# Mutations in a nanobody designed against a thioesterase domain-containing protein

The target is a thioesterase domain-containing protein, with the sequence: MHILPIKVYYEDTDAQGVVYYANYLKFFERARTEYLREIGYEQKDLMEQGAIFVVREVAIEFKKPAYLDQQIEVHTRIIKAGKVSFDFTQEVFTDEGNLLCGGIVKCGCLSLKNFKPKALPSKLYQGMKSLL

The starting nanobody, numbered sequentially rather than by an antibody scheme, is: EVQLVESGGGVVQPGRSLRLSCAASGFEVSDNFMHWVRQAPGKGLEWIGYIVSSWDIDYNPSLKSLVTISRDDSTNTLYLQMNSLRAEDTAIYYCAKIKRRRGSDPLNLDNLYWGKGTLVTVSS

Here is the predicted structure of the unmutated complex.
Amino acid sequence: MHILPIKVYYEDTDAQGVVYYANYLKFFERARTEYLREIGYEQKDLMEQGAIFVVREVAIEFKKPAYLDQQIEVHTRIIKAGKVSFDFTQEVFTDEGNLLCGGIVKCGCLSLKNFKPKALPSKLYQGMKSLL
Amino acid sequence: EVQLVESGGGVVQPGRSLRLSCAASGFEVSDNFMHWVRQAPGKGLEWIGYIVSSWDIDYNPSLKSLVTISRDDSTNTLYLQMNSLRAEDTAIYYCAKIKRRRGSDPLNLDNLYWGKGTLVTVSS
Repeated sequence: MHILPIKVYYEDTDAQGVVYYANYLKFFERARTEYLREIGYEQKDLMEQGAIFVVREVAIEFKKPAYLDQQIEVHTRIIKAGKVSFDFTQEVFTDEGNLLCGGIVKCGCLSLKNFKPKALPSKLYQGMKSLL
Repeated sequence: EVQLVESGGGVVQPGRSLRLSCAASGFEVSDNFMHWVRQAPGKGLEWIGYIVSSWDIDYNPSLKSLVTISRDDSTNTLYLQMNSLRAEDTAIYYCAKIKRRRGSDPLNLDNLYWGKGTLVTVSS
């Protein structure tokens, strides 16, 4: 499991001073990037091997807003690890532990050459499986 | 004030099913990680599972086929359904809420609000 602390800046908010819903996807992407880095893998290294991670599907429920200047946390857990696909739960909490939004992010590994499924590097695959 | 009150325990025959309830007050179960934990006689605490949302529920792998956690947000109540009960399932069953602090892992059970527990005895 990985926790990314985020402070809500003015750029993250809409005219009402709450985080614009699409910006949660950006927070989730940063959190996934940092989680992969924590388990020893850089996305640039994957690209050098001719592969990319893509988001295939996102399902998110928005329960309560986050506000300008609020300190929030993105929690990321791996819930499925296949050779070419991997899924996360990603959730946003207040400092007090109240859930603001979250859901499931389904990802895949593709070849840069032809955009067809490509197996994850064996080390990364085993690292993900060990975190299930 | 946070309060958790478990109920539904009792004596049950092996192979039967039982549903435990946890009535919560002072917070909303729908906004929080909620856990079920049990303690068999003479043993340590055993984690059963958690729920935080309809898409985020998980179980102790050794119990996964036997238990289901659910909740009713309108009554602020957490449930544990247990099936095919065995003598080794005899224990005090607790619901628990994590005392959240910034950066704390919600799956780490070191800092809990506990219920009083409900005793389940599986015997003939």

All structures and outcomes below are computed predictions, plausible but not confirmed by measurement.

## S to L at position 53

Mutating S to L at position 53, in CDR2, is predicted to diminish binding. The serine only grazes target E91 and L99, and with leucine the nanobody has no reliable placement. A larger, wholly nonpolar side chain may fit poorly beside the glutamate. The starting design is retained.

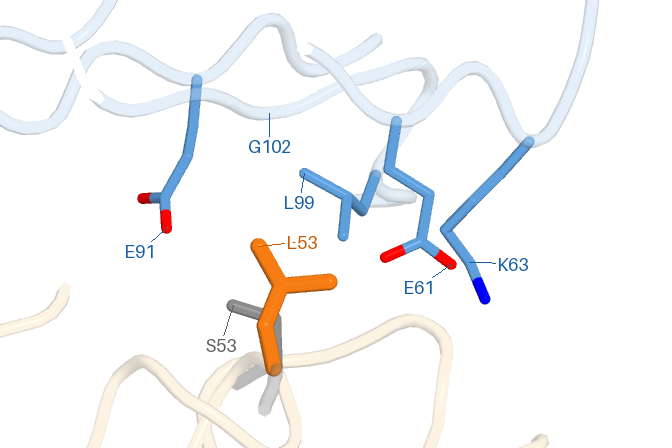
S to L at position 53, with the old side chain in gray, the new one in orange, and target E61, K63, E91, L99 and G102 in blue. The close-ups each come from a single predicted structure, whose polar contacts are dashed; the text goes by what most predictions agree on, which may be fewer bonds.

## D to E at position 56

The variant with D to E at position 56, in CDR2, ranks far worse than the starting design and is dropped. The aspartate forms a salt bridge with target R77 while lying against the like-charged E91. Glutamate keeps the charge, yet no convincing complex forms, suggesting that this site cannot accommodate an extra methylene group.

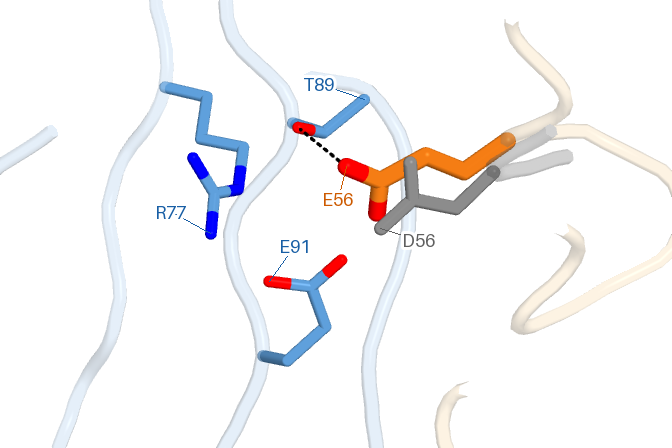
D to E at position 56, beside target R77, T89 and E91.

## N to H at position 32 and D to N at position 58

Together, N to H at position 32 in CDR1 and D to N at position 58 in CDR2 are predicted to boost binding. Binder N32 scarcely reaches target G97 and N98, whereas histidine hydrogen-bonds to the G97 backbone and to N98, and also rests against N98. Position 58 makes no lasting contact before or after. The imidazole's hold on this target loop is the likelier explanation, although neither mutation is tested alone. Both are carried forward.

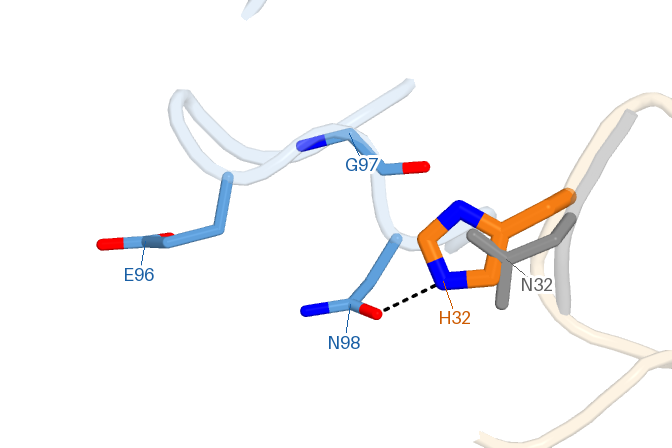
N to H at position 32, beside target E96, G97 and N98.

## V to A at position 52 and D to I at position 56

With V to A at position 52 and D to I at position 56, both in CDR2, the modelled interface deteriorates sharply. In the best design so far, binder V52 sits against target F93 and binder D56 pairs with target R77. Alanine offers the aromatic ring less surface, and isoleucine cannot form a salt bridge. Either loss could explain why the variant finds no dependable orientation, and neither mutation is kept.

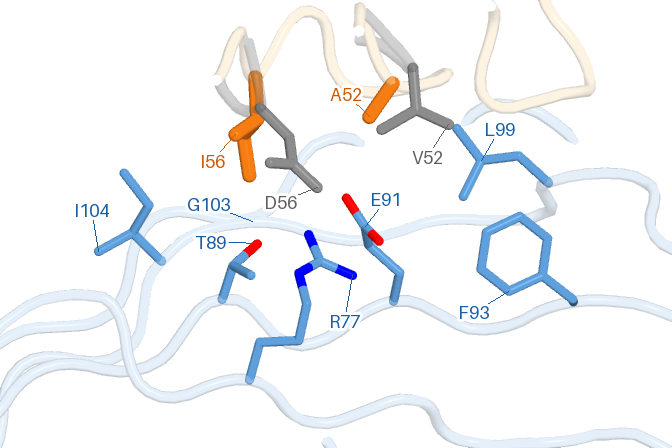
V to A at position 52 and D to I at position 56, overlaid on the earlier design's pose near target R77, E91 and F93.

## H to D at position 32 and D to W at position 105

Combining H to D at position 32 in CDR1 with D to W at position 105 in CDR3 is computed to be highly unfavorable. The variant gives up the histidine that bonds to target G97 and N98, and puts a bulky indole where aspartate touches target M1. Its binding geometry is uncertain, so the two effects cannot be separated. Both mutations are discarded.

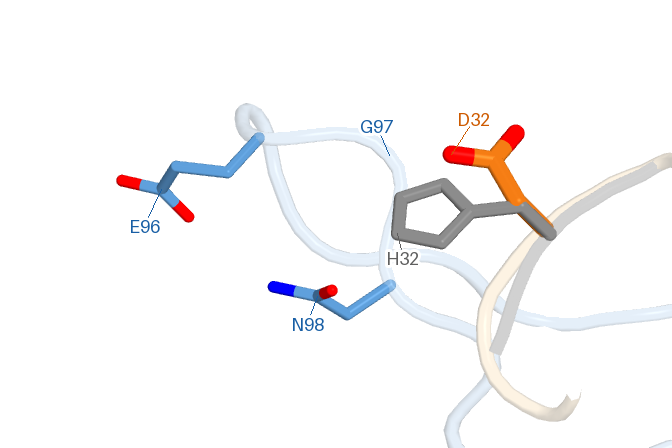
H to D at position 32, overlaid on the earlier design's pose near target E96, G97 and N98.

## W to K at position 55

Changing W to K at position 55, in CDR2, is predicted to weaken binding greatly. The tryptophan spreads over target E61, L99, G102, G103 and I104 and hydrogen-bonds to E91. Glycines leave a strand's backbone exposed, which probably suits a flat ring. Lysine yields no well-defined complex despite the nearby glutamates, so tryptophan stays.

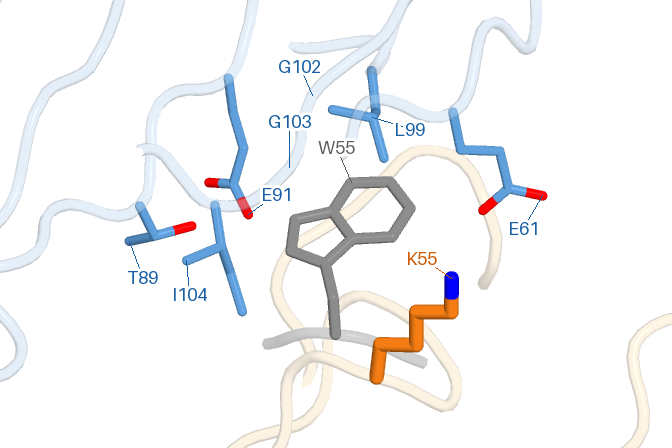
W to K at position 55, overlaid on the earlier design's pose near target E61, E91, G102 and G103.

## D to N at position 56

The mutation D to N at position 56 ranks far worse than the best design so far and is rejected. Asparagine is about the size of aspartate but lacks the charge that pairs with target R77, and the nanobody no longer docks reliably. The salt bridge apparently matters more than any relief of repulsion from target E91.

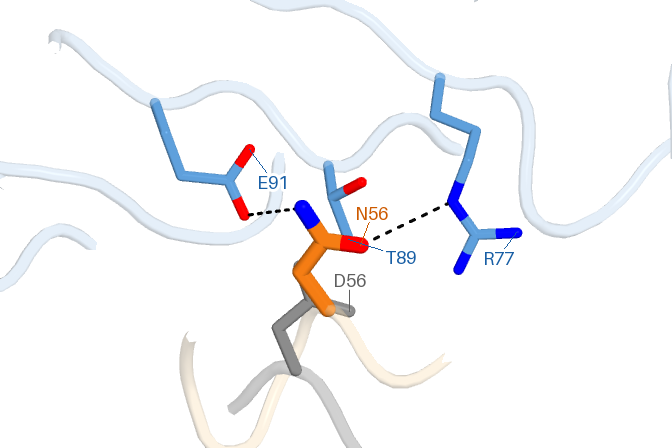
D to N at position 56, beside target R77, T89 and E91.

## D to E at position 31, Y to R at position 50, S to D at position 54 and G to A at position 103

This variant combines D to E at position 31 in CDR1, Y to R at position 50 and S to D at position 54 in CDR2, and G to A at position 103 in CDR3. It is predicted to diminish binding severely and is set aside. Beforehand, binder D31 forms salt bridges with target K63 and K64, touches N98 and makes a backbone hydrogen bond with L99. Binder Y50 hydrogen-bonds to target R77, binder S54 brushes target E61, and the backbone of binder G103 bonds to target E73.

No trustworthy pose remains afterwards. Arginine near R77 and aspartate near E61 would both bring like charges together, while the other mutations might disturb local geometry, but none can be singled out.

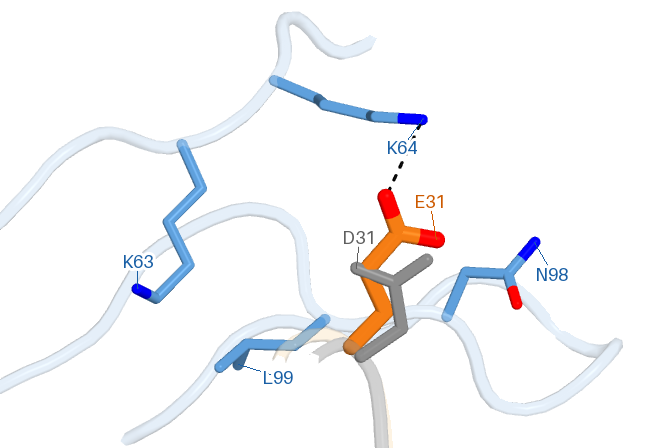
D to E at position 31, beside target K63, K64, N98 and L99.

## W to R at position 55 and R to N at position 102

When W to R at position 55 in CDR2 accompanies R to N at position 102 in CDR3, the modelled interface deteriorates greatly. The variant replaces both the ring covering target G102 and G103 and the arginine lying against target Q71 and D95, and its placement becomes unreliable. By analogy with lysine at position 55, losing the indole may be enough to explain this. Neither mutation is retained.

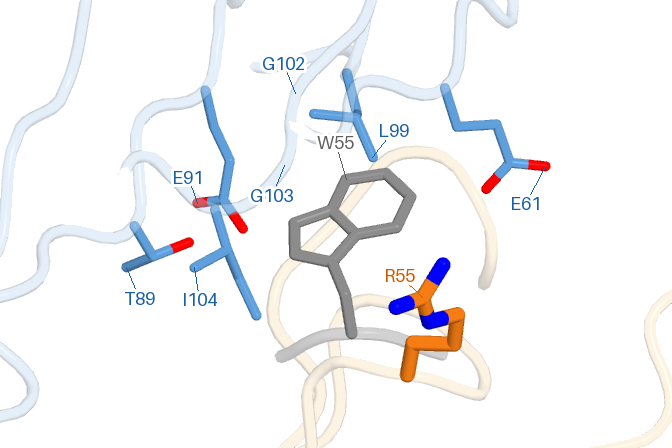
W to R at position 55, overlaid on the earlier design's pose near target E61, E91, G102 and G103.

## W to S at position 55

On its own, W to S at position 55 is computed to be strongly unfavorable. Serine is too small to span the target surface from E61 to I104 that tryptophan covers, and no credible complex emerges. Since both a small polar residue and a long charged one fare badly, broad packing seems to be what matters. Tryptophan is kept.

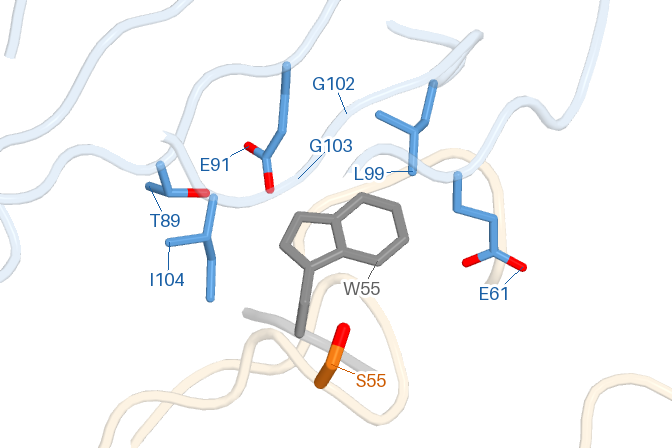
W to S at position 55, overlaid on the earlier design's pose near target E61, L99, G102, G103 and I104.

## F to Y at position 33 and R to Y at position 100

The pairing of F to Y at position 33 in CDR1 with R to Y at position 100 in CDR3 is predicted to strengthen binding greatly. Binder F33 contacts target F93. Tyrosine preserves that contact, extends to target M1 and H75, and adds a hydrogen bond to H75, presumably through its hydroxyl. Binder R100 leans on target E96, whereas Y100 has no persistent partner in this variant.

Elsewhere, binder V52 gains packing with target E91 and L99, as does binder N58 with target R77. Binder D31, R102 and D105 lose packing with target N98, D95 and M1, respectively. The contacts point toward Y33, but its contribution is not isolated. Both mutations join the best design so far.

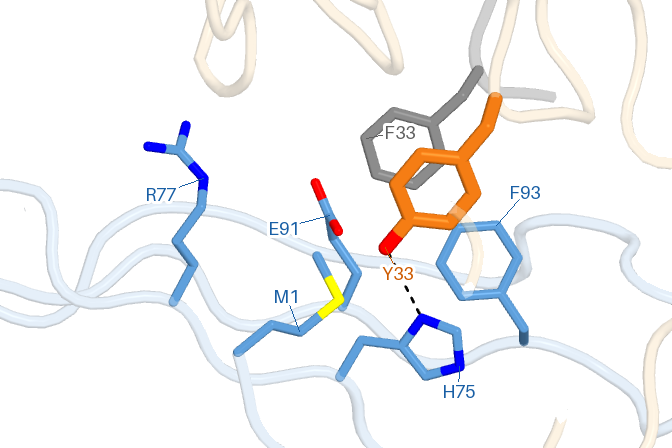
F to Y at position 33, beside target M1, H75 and F93.

## R to D at position 102

With R to D at position 102, in CDR3, the design ranks worse. The arginine forms a salt bridge with target D95, while aspartate makes no sustained contact. Reversing the charge probably turns attraction to this acidic loop into repulsion, and the arginine remains.

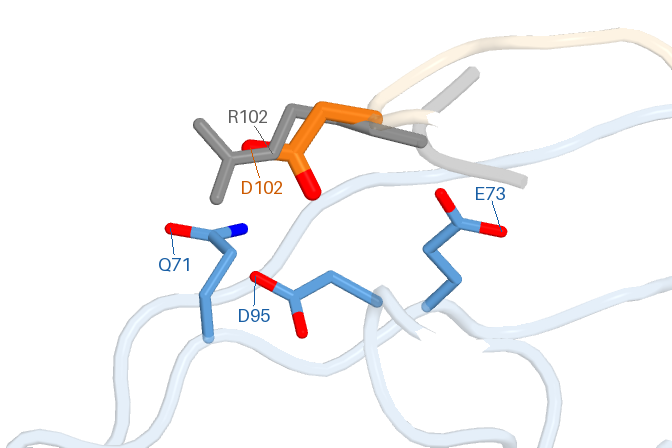
R to D at position 102, beside target Q71, E73 and D95.

## S to I at position 53 and P to M at position 106

Introducing S to I at position 53 in CDR2 and P to M at position 106 in CDR3 is predicted to weaken binding substantially. Both residues nevertheless gain contacts. Isoleucine presses against target E91 and G102, where serine only skims E91, and methionine adds target H75 to the proline's contact with M1. However, binder W55 loses its hydrogen bond to target E91, and binder Y33 loses contact with target M1. The added bulk may unsettle its neighbours, or CDR3 may need the proline's rigidity. Neither mutation is adopted.

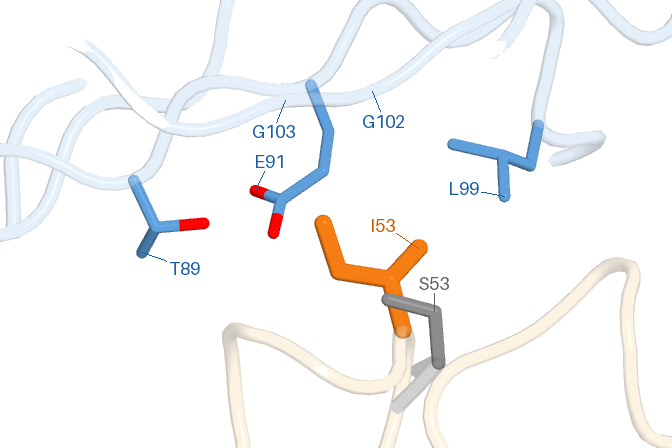
S to I at position 53, beside target E91, L99 and G102.

## R to L at position 101

The single mutation R to L at position 101, in CDR3, is computed to be favorable. Arginine has no stable contact here, whereas leucine nestles against target E73, H75, F93 and G97 and forms a backbone-to-backbone hydrogen bond with D95. The adjacent binder R102 gains its own backbone bond and packing with target D95, plus a salt bridge with E96. A compact hydrophobic side chain beside the two rings probably anchors the loop and aligns its backbone. Leucine is carried forward.

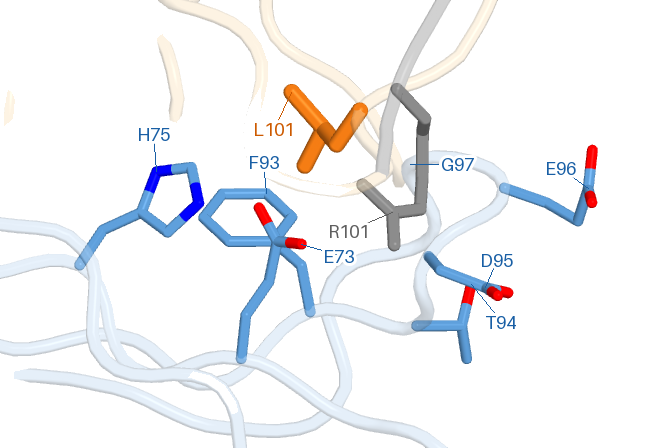
R to L at position 101, beside target E73, H75, F93, D95 and G97.

## S to T at position 53, S to K at position 54, I to V at position 98 and S to R at position 104

With S to T at position 53 and S to K at position 54 in CDR2, and I to V at position 98 and S to R at position 104 in CDR3, the modelled interface improves. Binder T53 settles against target L99, where serine had only a marginal contact with E91. Binder K54 forms a salt bridge with target E61 from a previously unengaged position. Binder position 98 still has no steady contact and position 104 still only grazes target I3, while binder Y50 and V52 lose packing with target M1 and L99, respectively.

A modest, still polar enlargement at position 53 and a complementary charge at position 54 plausibly explain the gain, though neither is isolated. All four mutations are kept.

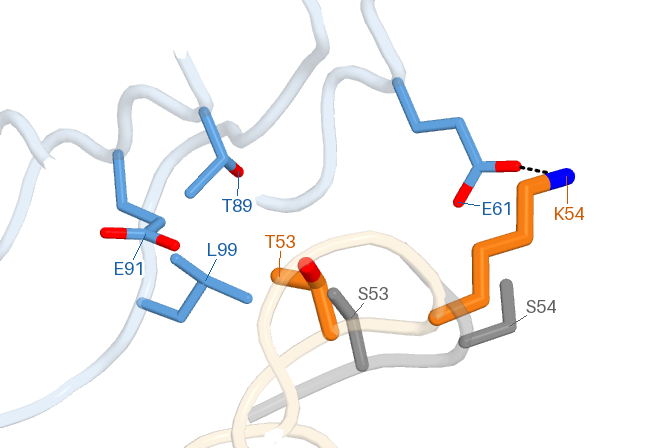
S to T at position 53 and S to K at position 54, beside target E61, T89, E91 and L99.

## The final design and what the predictions favor

This last variant is the best overall, ranking far better than the start with a confidently predicted interface. Its sequence is: EVQLVESGGGVVQPGRSLRLSCAASGFEVSDHYMHWVRQAPGKGLEWIGYIVTKWDINYNPSLKSLVTISRDDSTNTLYLQMNSLRAEDTAIYYCAKVKYLRGRDPLNLDNLYWGKGTLVTVSS

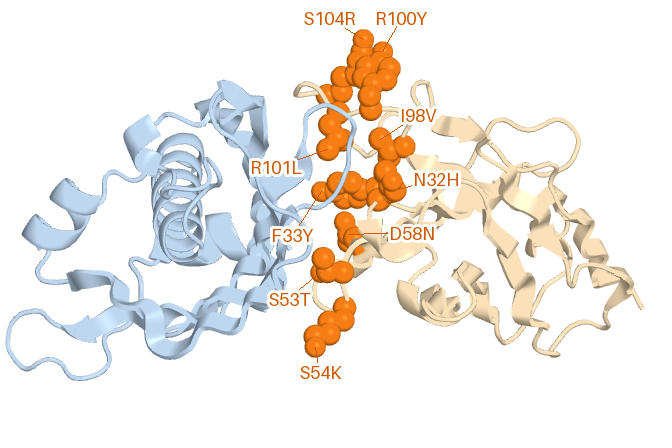
The whole final complex, with the target in pale blue, the binder in pale orange and side chains that differ from the start as orange spheres.

The predictions favor a binder that covers the target's strands with aromatic and hydrophobic side chains. Binder W55 lays a broad ring over target G102 and G103, while binder Y33, V52 and L101 gather around target F93, with Y33 also hydrogen-bonding to target H75.

Around this core, they favor matched polar partners: binder D56 and Y50 for target R77, binder D31 for target K63 and K64, binder K54 for target E61, binder H32 for target G97 and N98, and binder R102 for the acidic loop at target D95. Single mutations support W55, D56, L101 and R102, whereas the others rest on contacts and combined changes.

The predictions disfavor replacing the ring at binder position 55 with a small or positively charged residue, altering either the length or the charge of D56, and making position 102 acidic. At position 53, they favor a small hydroxyl-bearing side chain over leucine and, less certainly, isoleucine, even when the larger residue adds contacts.